# Fitting a minibinder to Pseudomonas Rap1a

The target, a Rap1a immunity protein domain-containing protein from Pseudomonas: MIKKLLIASLLLSATQQANAFLSTESVLDWDEKGGSQASMARLYLGGIAEGFWISSMAGKDRKRATICFPESQDLQTEELRLMAMLSLKKALNKLDTDELKEQKRLLLENPVSMSLQLVWQEEFPCS

The starting binder, 65 residues long: MTDKEMYEILKKIFKKKGLDNIDFDSIVDDNDFNSSSFSILLRVLFPDAWGMSLEELLEKVEKEL

Folding the sequences together gives this model.
């Protein structure tokens, strides 16, 4: 019994893997550094934002969408990136108090894709 | 109105909304700020700005300041 539990514990430890997703904090830090890191962060964020926008538009049946952008014209990738960056920074600024520091830390440590989803679900809710 | 004037107006709006601690220059770091950037950023800040033309947005901004 104990030997089987020890073996199971070793197997679980062996399945630990690094998360390849960039955190919100990493994207913001890379963007601040400029140069090629900023270009990579912007491309990464732009692609994520494009995915959410297309998913929202493709979900014409609003029962399936979790983010509902207001009706608008076609947006380019750069416009979606600017939108995403401001939405993330606005949410972080709103959480910049002692009472909310745990929530701010979570938003920064989460994958930027997850943080953006949470922020945009709140900012552009489906009724 | 010039792109630089729109940029400065947007900075004032950020301050009025309590967002002046946001590093605004990092959002548009590659000097590509234009009327499109202005429009989309205003739509994030003001839900009723969606669907407005640039002219309507400029009028709205004038009233907000």

The site centers on a target helix that displays hydrophobic Leu82, Met83 and Leu86, with Glu79 at one end and Lys89, Lys90 and Asn93 at the other. The binder's second helix lies against it through Ile40, Leu41, Val44 and Leu45, joined by Phe14 from the first helix. The loop between those helices meets the lysine end, while the binder's Trp50 reaches the target's Pro70 and Phe124.

All structures and binding effects here come from modeling, and none has been tested by experiment. Each variant is compared with the incumbent, the best design so far.

## The second helix and the loop before it

What happens when the binder takes three mutations, leucine 19 to methionine, serine 26 to arginine and valine 44 to phenylalanine? The variant is a poorer predicted binder than the starting design. Leu19 originally rests against the target's Lys90 and Asn93, Ser26 hydrogen-bonds to Lys89 and Arg42, and Val44 sits against Met83 and Leu86. The variant cannot be placed reliably on the target. Phenylalanine may crowd the helix, or arginine may repel its positive neighbors, but the effects cannot be separated.

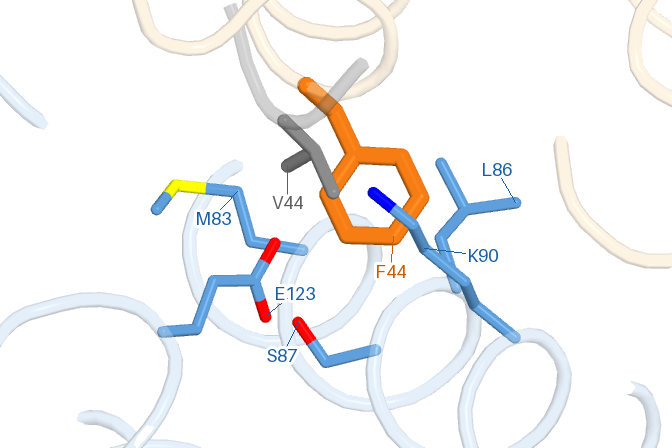
Valine 44 to phenylalanine near the target's Met83, Leu86 and Lys90, with the old side chain gray, the new one orange and target residues blue. Dashes in these pictures mark polar contacts in a single prediction; only those that persist from model to model count as bonds in the text.

How does serine 37 to alanine fare in the second helix? It scores level with the incumbent. Either side chain only grazes the target's Leu82. Elsewhere, the binder's Arg43 gains a hydrogen bond to Gln73, while its loop loses backbone hydrogen bonds to the target's Arg42 and Arg81, changes that may offset each other.

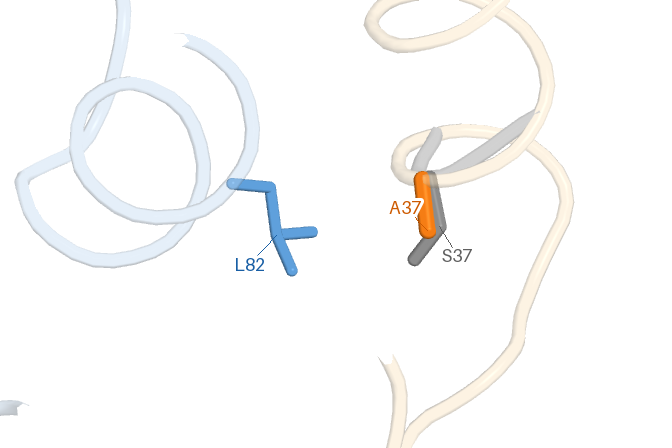
Serine 37 to alanine beside the target's Leu82.

Does aspartate 23 to glutamate make a difference in the loop? Predicted binding is essentially unchanged. Asp23 has a backbone hydrogen bond with the target's Lys89, whereas Glu23 keeps the negative charge but only brushes that lysine. The bond from the binder's Arg43 to Gln73 appears here too. The starting design stays the incumbent.

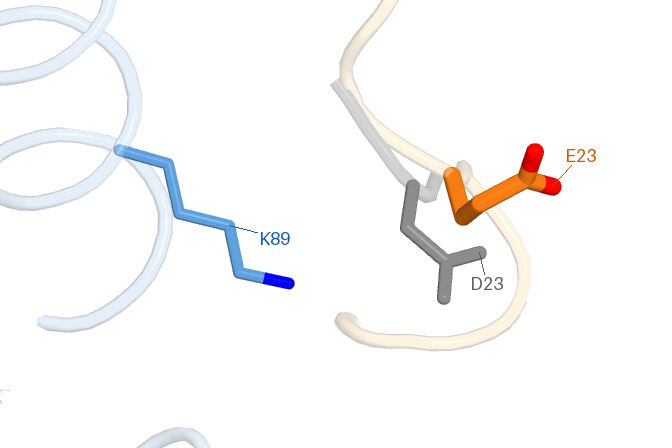
Aspartate 23 to glutamate beside the target's Lys89.

What comes of pairing valine 28 to methionine with isoleucine 40 to threonine? The pair scores about the same as the incumbent. Methionine reaches far enough to lie against the target's Leu82, which valine only skims. Ile40 contacts Leu75, Leu82 and Met83, while the smaller, more polar Thr40 keeps Met83 and meets Glu79 instead. Contact with Leu82 thus passes from one binder position to another, with no net benefit.

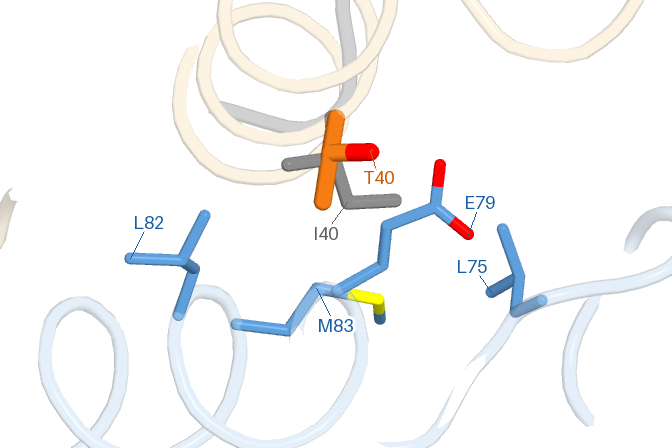
Isoleucine 40 to threonine among the target's Leu75, Glu79, Leu82 and Met83.

And asparagine 21 to valine together with leucine 45 to phenylalanine? This variant scores below the incumbent. Asn21 hydrogen-bonds to the target's Asn93, which a valine side chain cannot do, and Leu45 lies against Leu86, where a rigid ring may fit awkwardly. Either could matter, but the modeled complex is too uncertain to show new contacts.

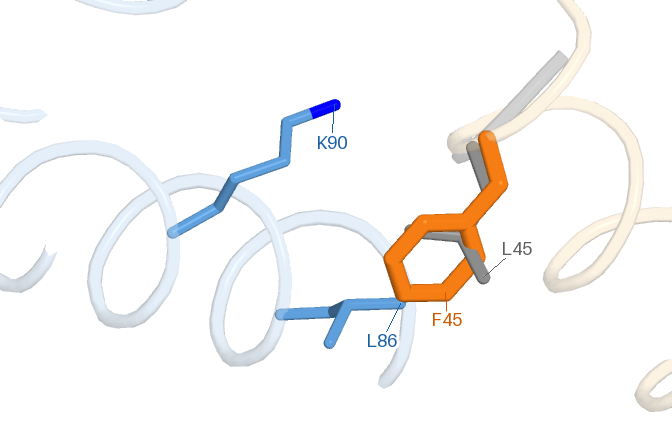
Leucine 45 to phenylalanine near the target's Leu86 and Lys90.

What does valine 28 to methionine do alone? It makes a poorer predicted binder. Val28 has only a glancing contact with the target's Leu82, and this time the methionine variant finds no dependable position on the target. Since the same mutation is tolerated alongside Thr40, the smaller residue there may leave it room, though that is only an inference.

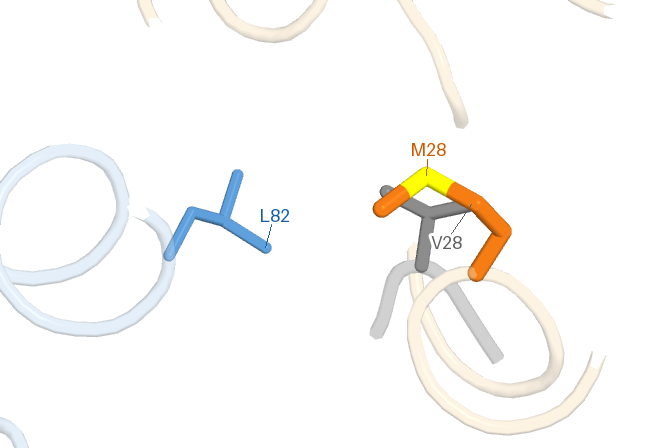
Valine 28 to methionine beside the target's Leu82.

Where do glycine 18 to threonine, valine 44 to tryptophan and leucine 45 to glutamate take the design? Together they score below the incumbent, which is still the starting design. Gly18 sits at the fringe near the target's Asn93, while Val44 and Leu45 both cover Leu86. The variant's placement is unreliable. Plausibly, a bulky ring and a charge both suit this hydrophobic surface poorly, and threonine may also restrict the loop.

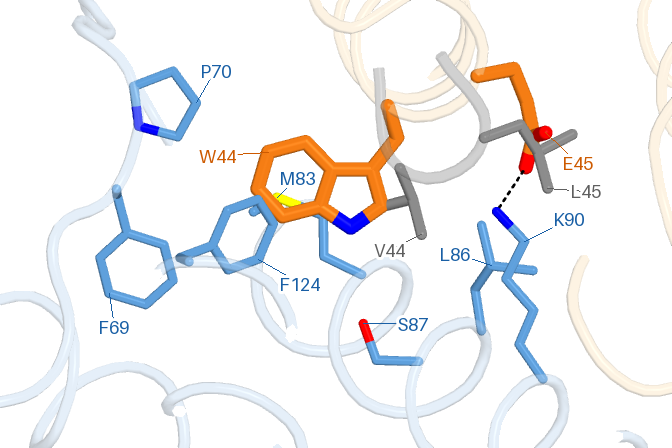
Valine 44 to tryptophan and leucine 45 to glutamate near the target's Met83, Leu86, Lys90 and Phe124.

## Along the loop and across to position 50

What about aspartate 30 to tyrosine, further along the loop? The variant is a better predicted binder and becomes the incumbent. Neither residue makes lasting contact with the target, and the binder's Ser26 actually loses its backbone hydrogen bond to Arg42. The contacts do not explain the gain.

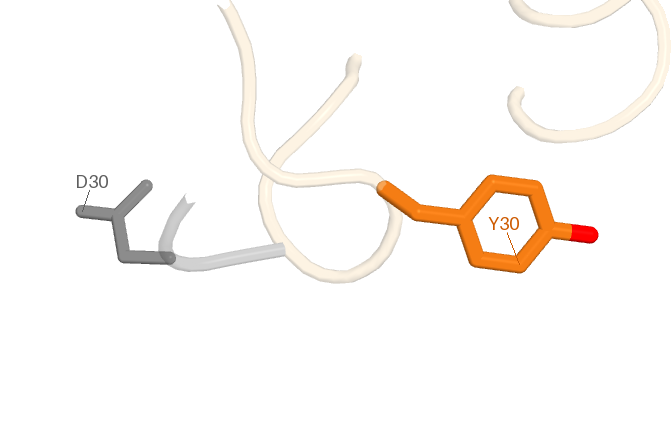
Aspartate 30 to tyrosine, with the old binder superimposed on the new pose and no target residue close enough to draw.

With Tyr30 in place, how do aspartate 29 to proline and isoleucine 40 to valine perform? They score above the incumbent, and both are kept. Asp29 forms a salt bridge with the target's Arg42 in the starting design, but by now has no persistent partner, and neither does proline. Ile40 contacts Leu75 and Met83 in the incumbent, while the shorter Val40 meets Glu79, Leu82 and Met83.

The binder's Trp50 also gains contact with the target's Trp53 and Leu75, although Val44 loses a backbone hydrogen bond to Lys90. Valine may let the helix settle differently, and proline may stiffen the loop, but neither can claim the credit alone.

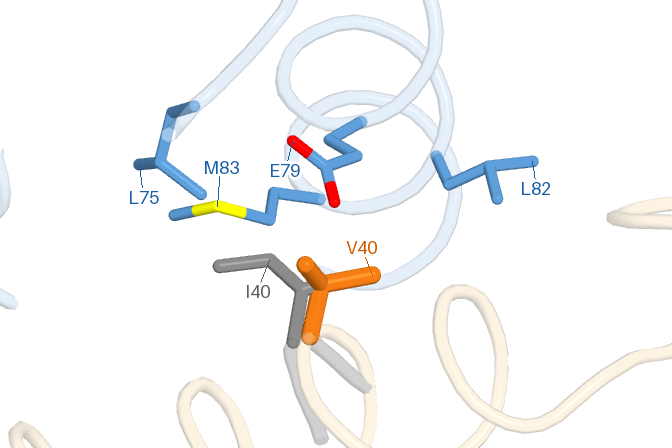
Isoleucine 40 to valine among the target's Leu75, Glu79, Leu82 and Met83.

What follows from leucine 19 to aspartate, arginine 43 to asparagine and tryptophan 50 to methionine? The result is a far poorer predicted binder, with no trustworthy docked arrangement. In the incumbent, Leu19 leans on the target's Lys90 and Arg43 just reaches Leu75. Trp50 spreads across Trp53, Pro70, Leu75, Met83 and Phe124. A slim methionine is unlikely to cover that surface as the broad indole ring does, making it the leading suspect, though the other mutations may contribute.

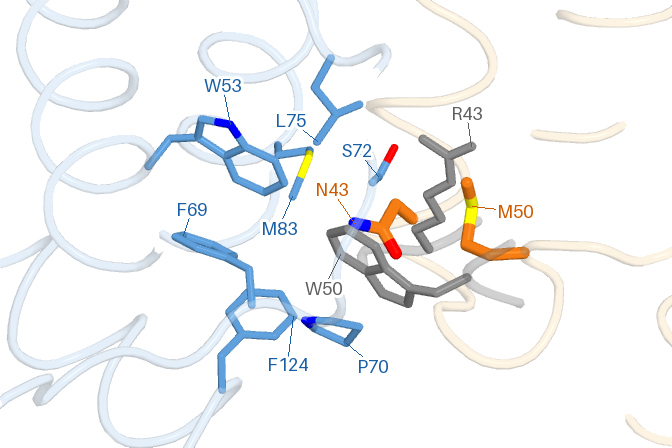
Tryptophan 50 to methionine and arginine 43 to asparagine, with the variant overlaid on the earlier pose near the target's Trp53, Pro70, Leu75, Met83 and Phe124.

## Around the edge of the hydrophobic patch

How does serine 37 to alanine behave in a binder carrying Pro29, Tyr30 and Val40? Here it scores above the incumbent and is carried forward. Both side chains still only graze the target's Leu82, so new contacts are not the explanation. Alanine generally favors helices more than serine does, but it makes no difference in the starting design, so any such benefit appears to depend on the surrounding sequence.

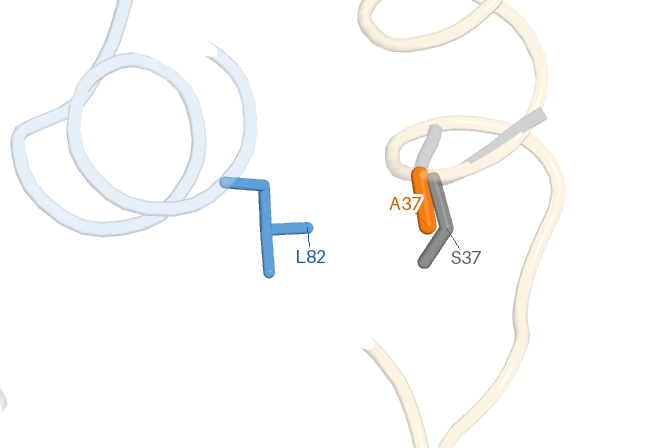
Serine 37 to alanine next to the target's Leu82.

What if aspartate 23 to proline and glycine 51 to aspartate accompany the reversal, alanine 37 to serine? The variant falls far below the incumbent. Position 23 has no stable target contact before or after, and Ser37 lightly touches Glu79 as well as Leu82. Asp51 loses glycine's faint contact with Glu71 and Gln73.

The binder's Trp50 parts from the target's Trp53, and new contacts from Leu19 to Asn93 and Val44 to Lys90 do not make up for the changes. Undoing Ala37 probably costs something, and either loop mutation could strain the backbone.

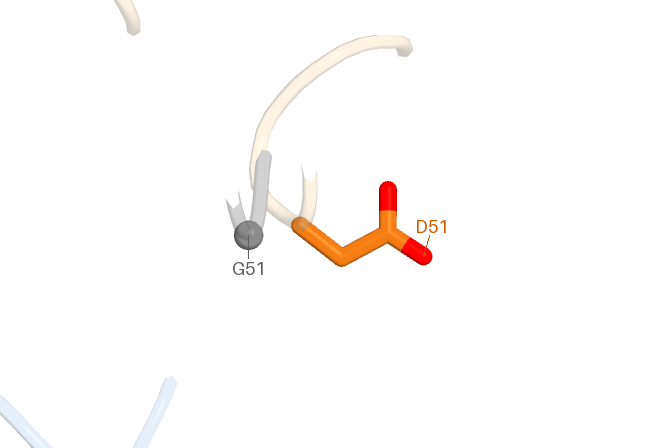
Glycine 51 to aspartate, with the old binder overlaid on the new pose and no target residue near enough to draw.

Does tyrosine 30 to glutamate change the picture? The two designs score about equally, so Tyr30 stays. Neither side chain holds onto the target. Because a negative residue serves about as well here, the earlier gain is hard to attribute to the aromatic ring or to removing aspartate's charge.

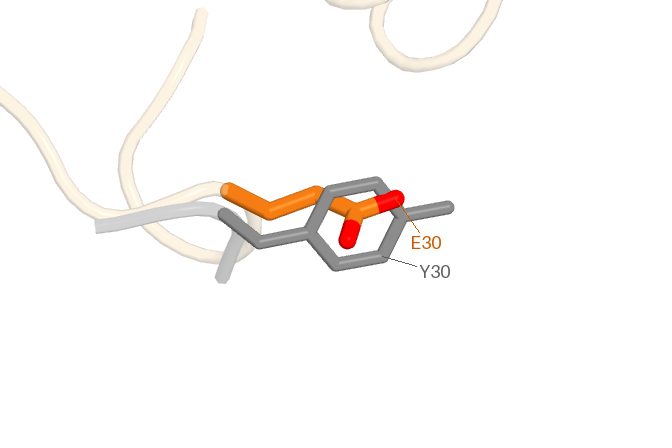
Tyrosine 30 to glutamate, with no target residue within drawing range.

How does the binder respond to asparagine 21 to proline plus arginine 43 to histidine? It becomes a much poorer predicted binder, and its position on the target is uncertain. Arg43 has only marginal contact with the target's Gln73 and Leu75, while Asn21 hydrogen-bonds to Asn93. Proline lacks that side-chain amide and constrains the backbone. Both variants that replace Asn21 score lower, as do both that replace Arg43, but always with other mutations present.

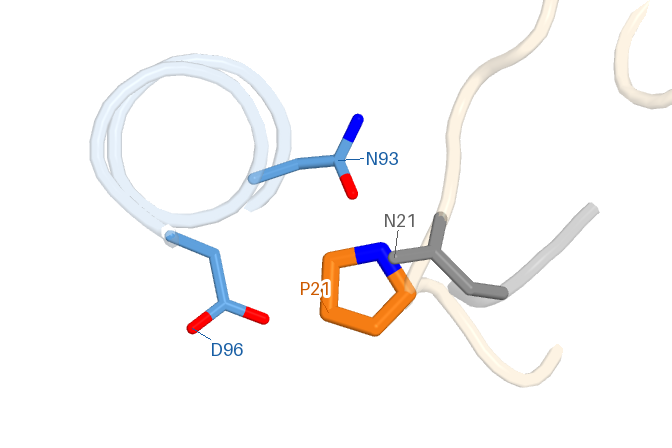
Asparagine 21 to proline, with the variant superimposed on the earlier pose near the target's Asn93 and Asp96.

What is the effect of phenylalanine 14 to tyrosine, glycine 18 to alanine and leucine 45 to isoleucine? The combination scores far below the incumbent and yields no convincing complex. Phe14 and Leu45 both press against the target's Leu86, and Gly18 skirts Asn93. Tyrosine adds a hydroxyl that may be hard to bury, isoleucine moves a branch toward the backbone, and alanine reduces the loop's freedom. Any of these modest changes could upset a close fit.

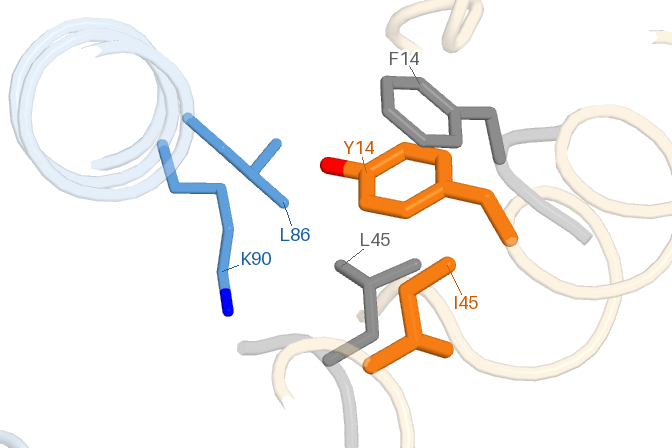
Phenylalanine 14 to tyrosine and leucine 45 to isoleucine near the target's Leu86 and Lys90.

And phenylalanine 24 to leucine, aspartate 32 to glutamate and serine 53 to threonine, all in binder loops? This variant is a far better predicted binder and takes over as incumbent. None of these positions contacts the target consistently, before or after, and the binder's Ile27 loses contact with Met85. The contacts leave the large gain unexplained, though a change in the binder's own packing is possible.

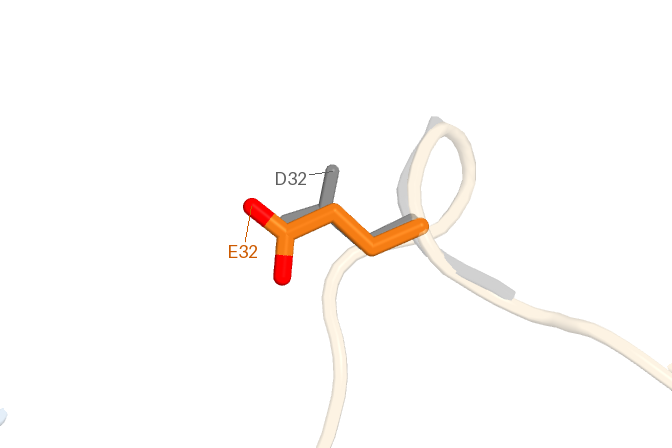
Aspartate 32 to glutamate, with no target residue close enough to show.

## The whole interface

That last variant is the best overall. It carries Leu24, Pro29, Tyr30, Glu32, Ala37, Val40 and Thr53, and is a far better predicted binder than the start, with a confidently modeled interface.

Its sequence: MTDKEMYEILKKIFKKKGLDNIDLDSIVPYNEFNSSAFSVLLRVLFPDAWGMTLEELLEKVEKEL

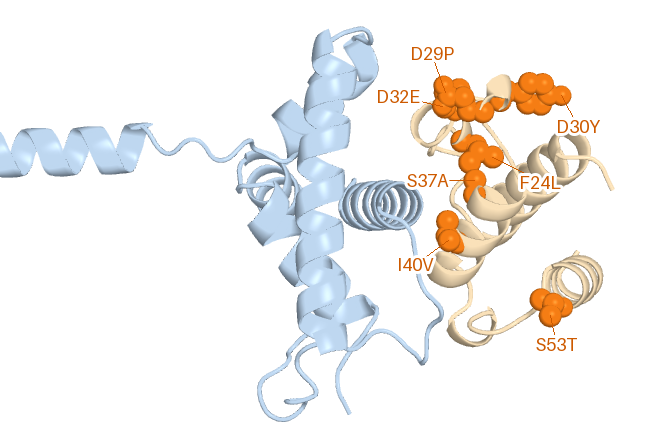
The final complex, with the target pale blue, the binder pale orange and side chains that differ from the start shown as orange spheres.

## What this target wants from a binder

The predictions favor a close hydrophobic fit over the target's Leu82, Met83 and Leu86. The binder supplies it with Phe14, aliphatic Ile27, Leu41 and Leu45, and compact valines at 40 and 44. Beside these, the broad ring of Trp50 covers the target's Trp53, Phe69, Pro70, Met83 and Phe124.

At the edges, the favored design uses small hydroxyl side chains for hydrogen bonds, from Ser26 to the target's Lys89 and from Ser36 to Glu79. Aliphatic Leu19 and Ile22 lie against the lysine end of the site. The predictions also favor Ala37 in this setting and reward some loop mutations that make no steady target contact.

They argue against aromatic bulk at binder position 44, substitutes for Leu45, and methionine at 28 on its own. Replacing Phe14, Gly18, Leu19, Asn21, Arg43 or Trp50 also looks risky. Apart from Met28, these cautions come from combined mutations, so they mark positions to handle carefully without establishing which one is responsible.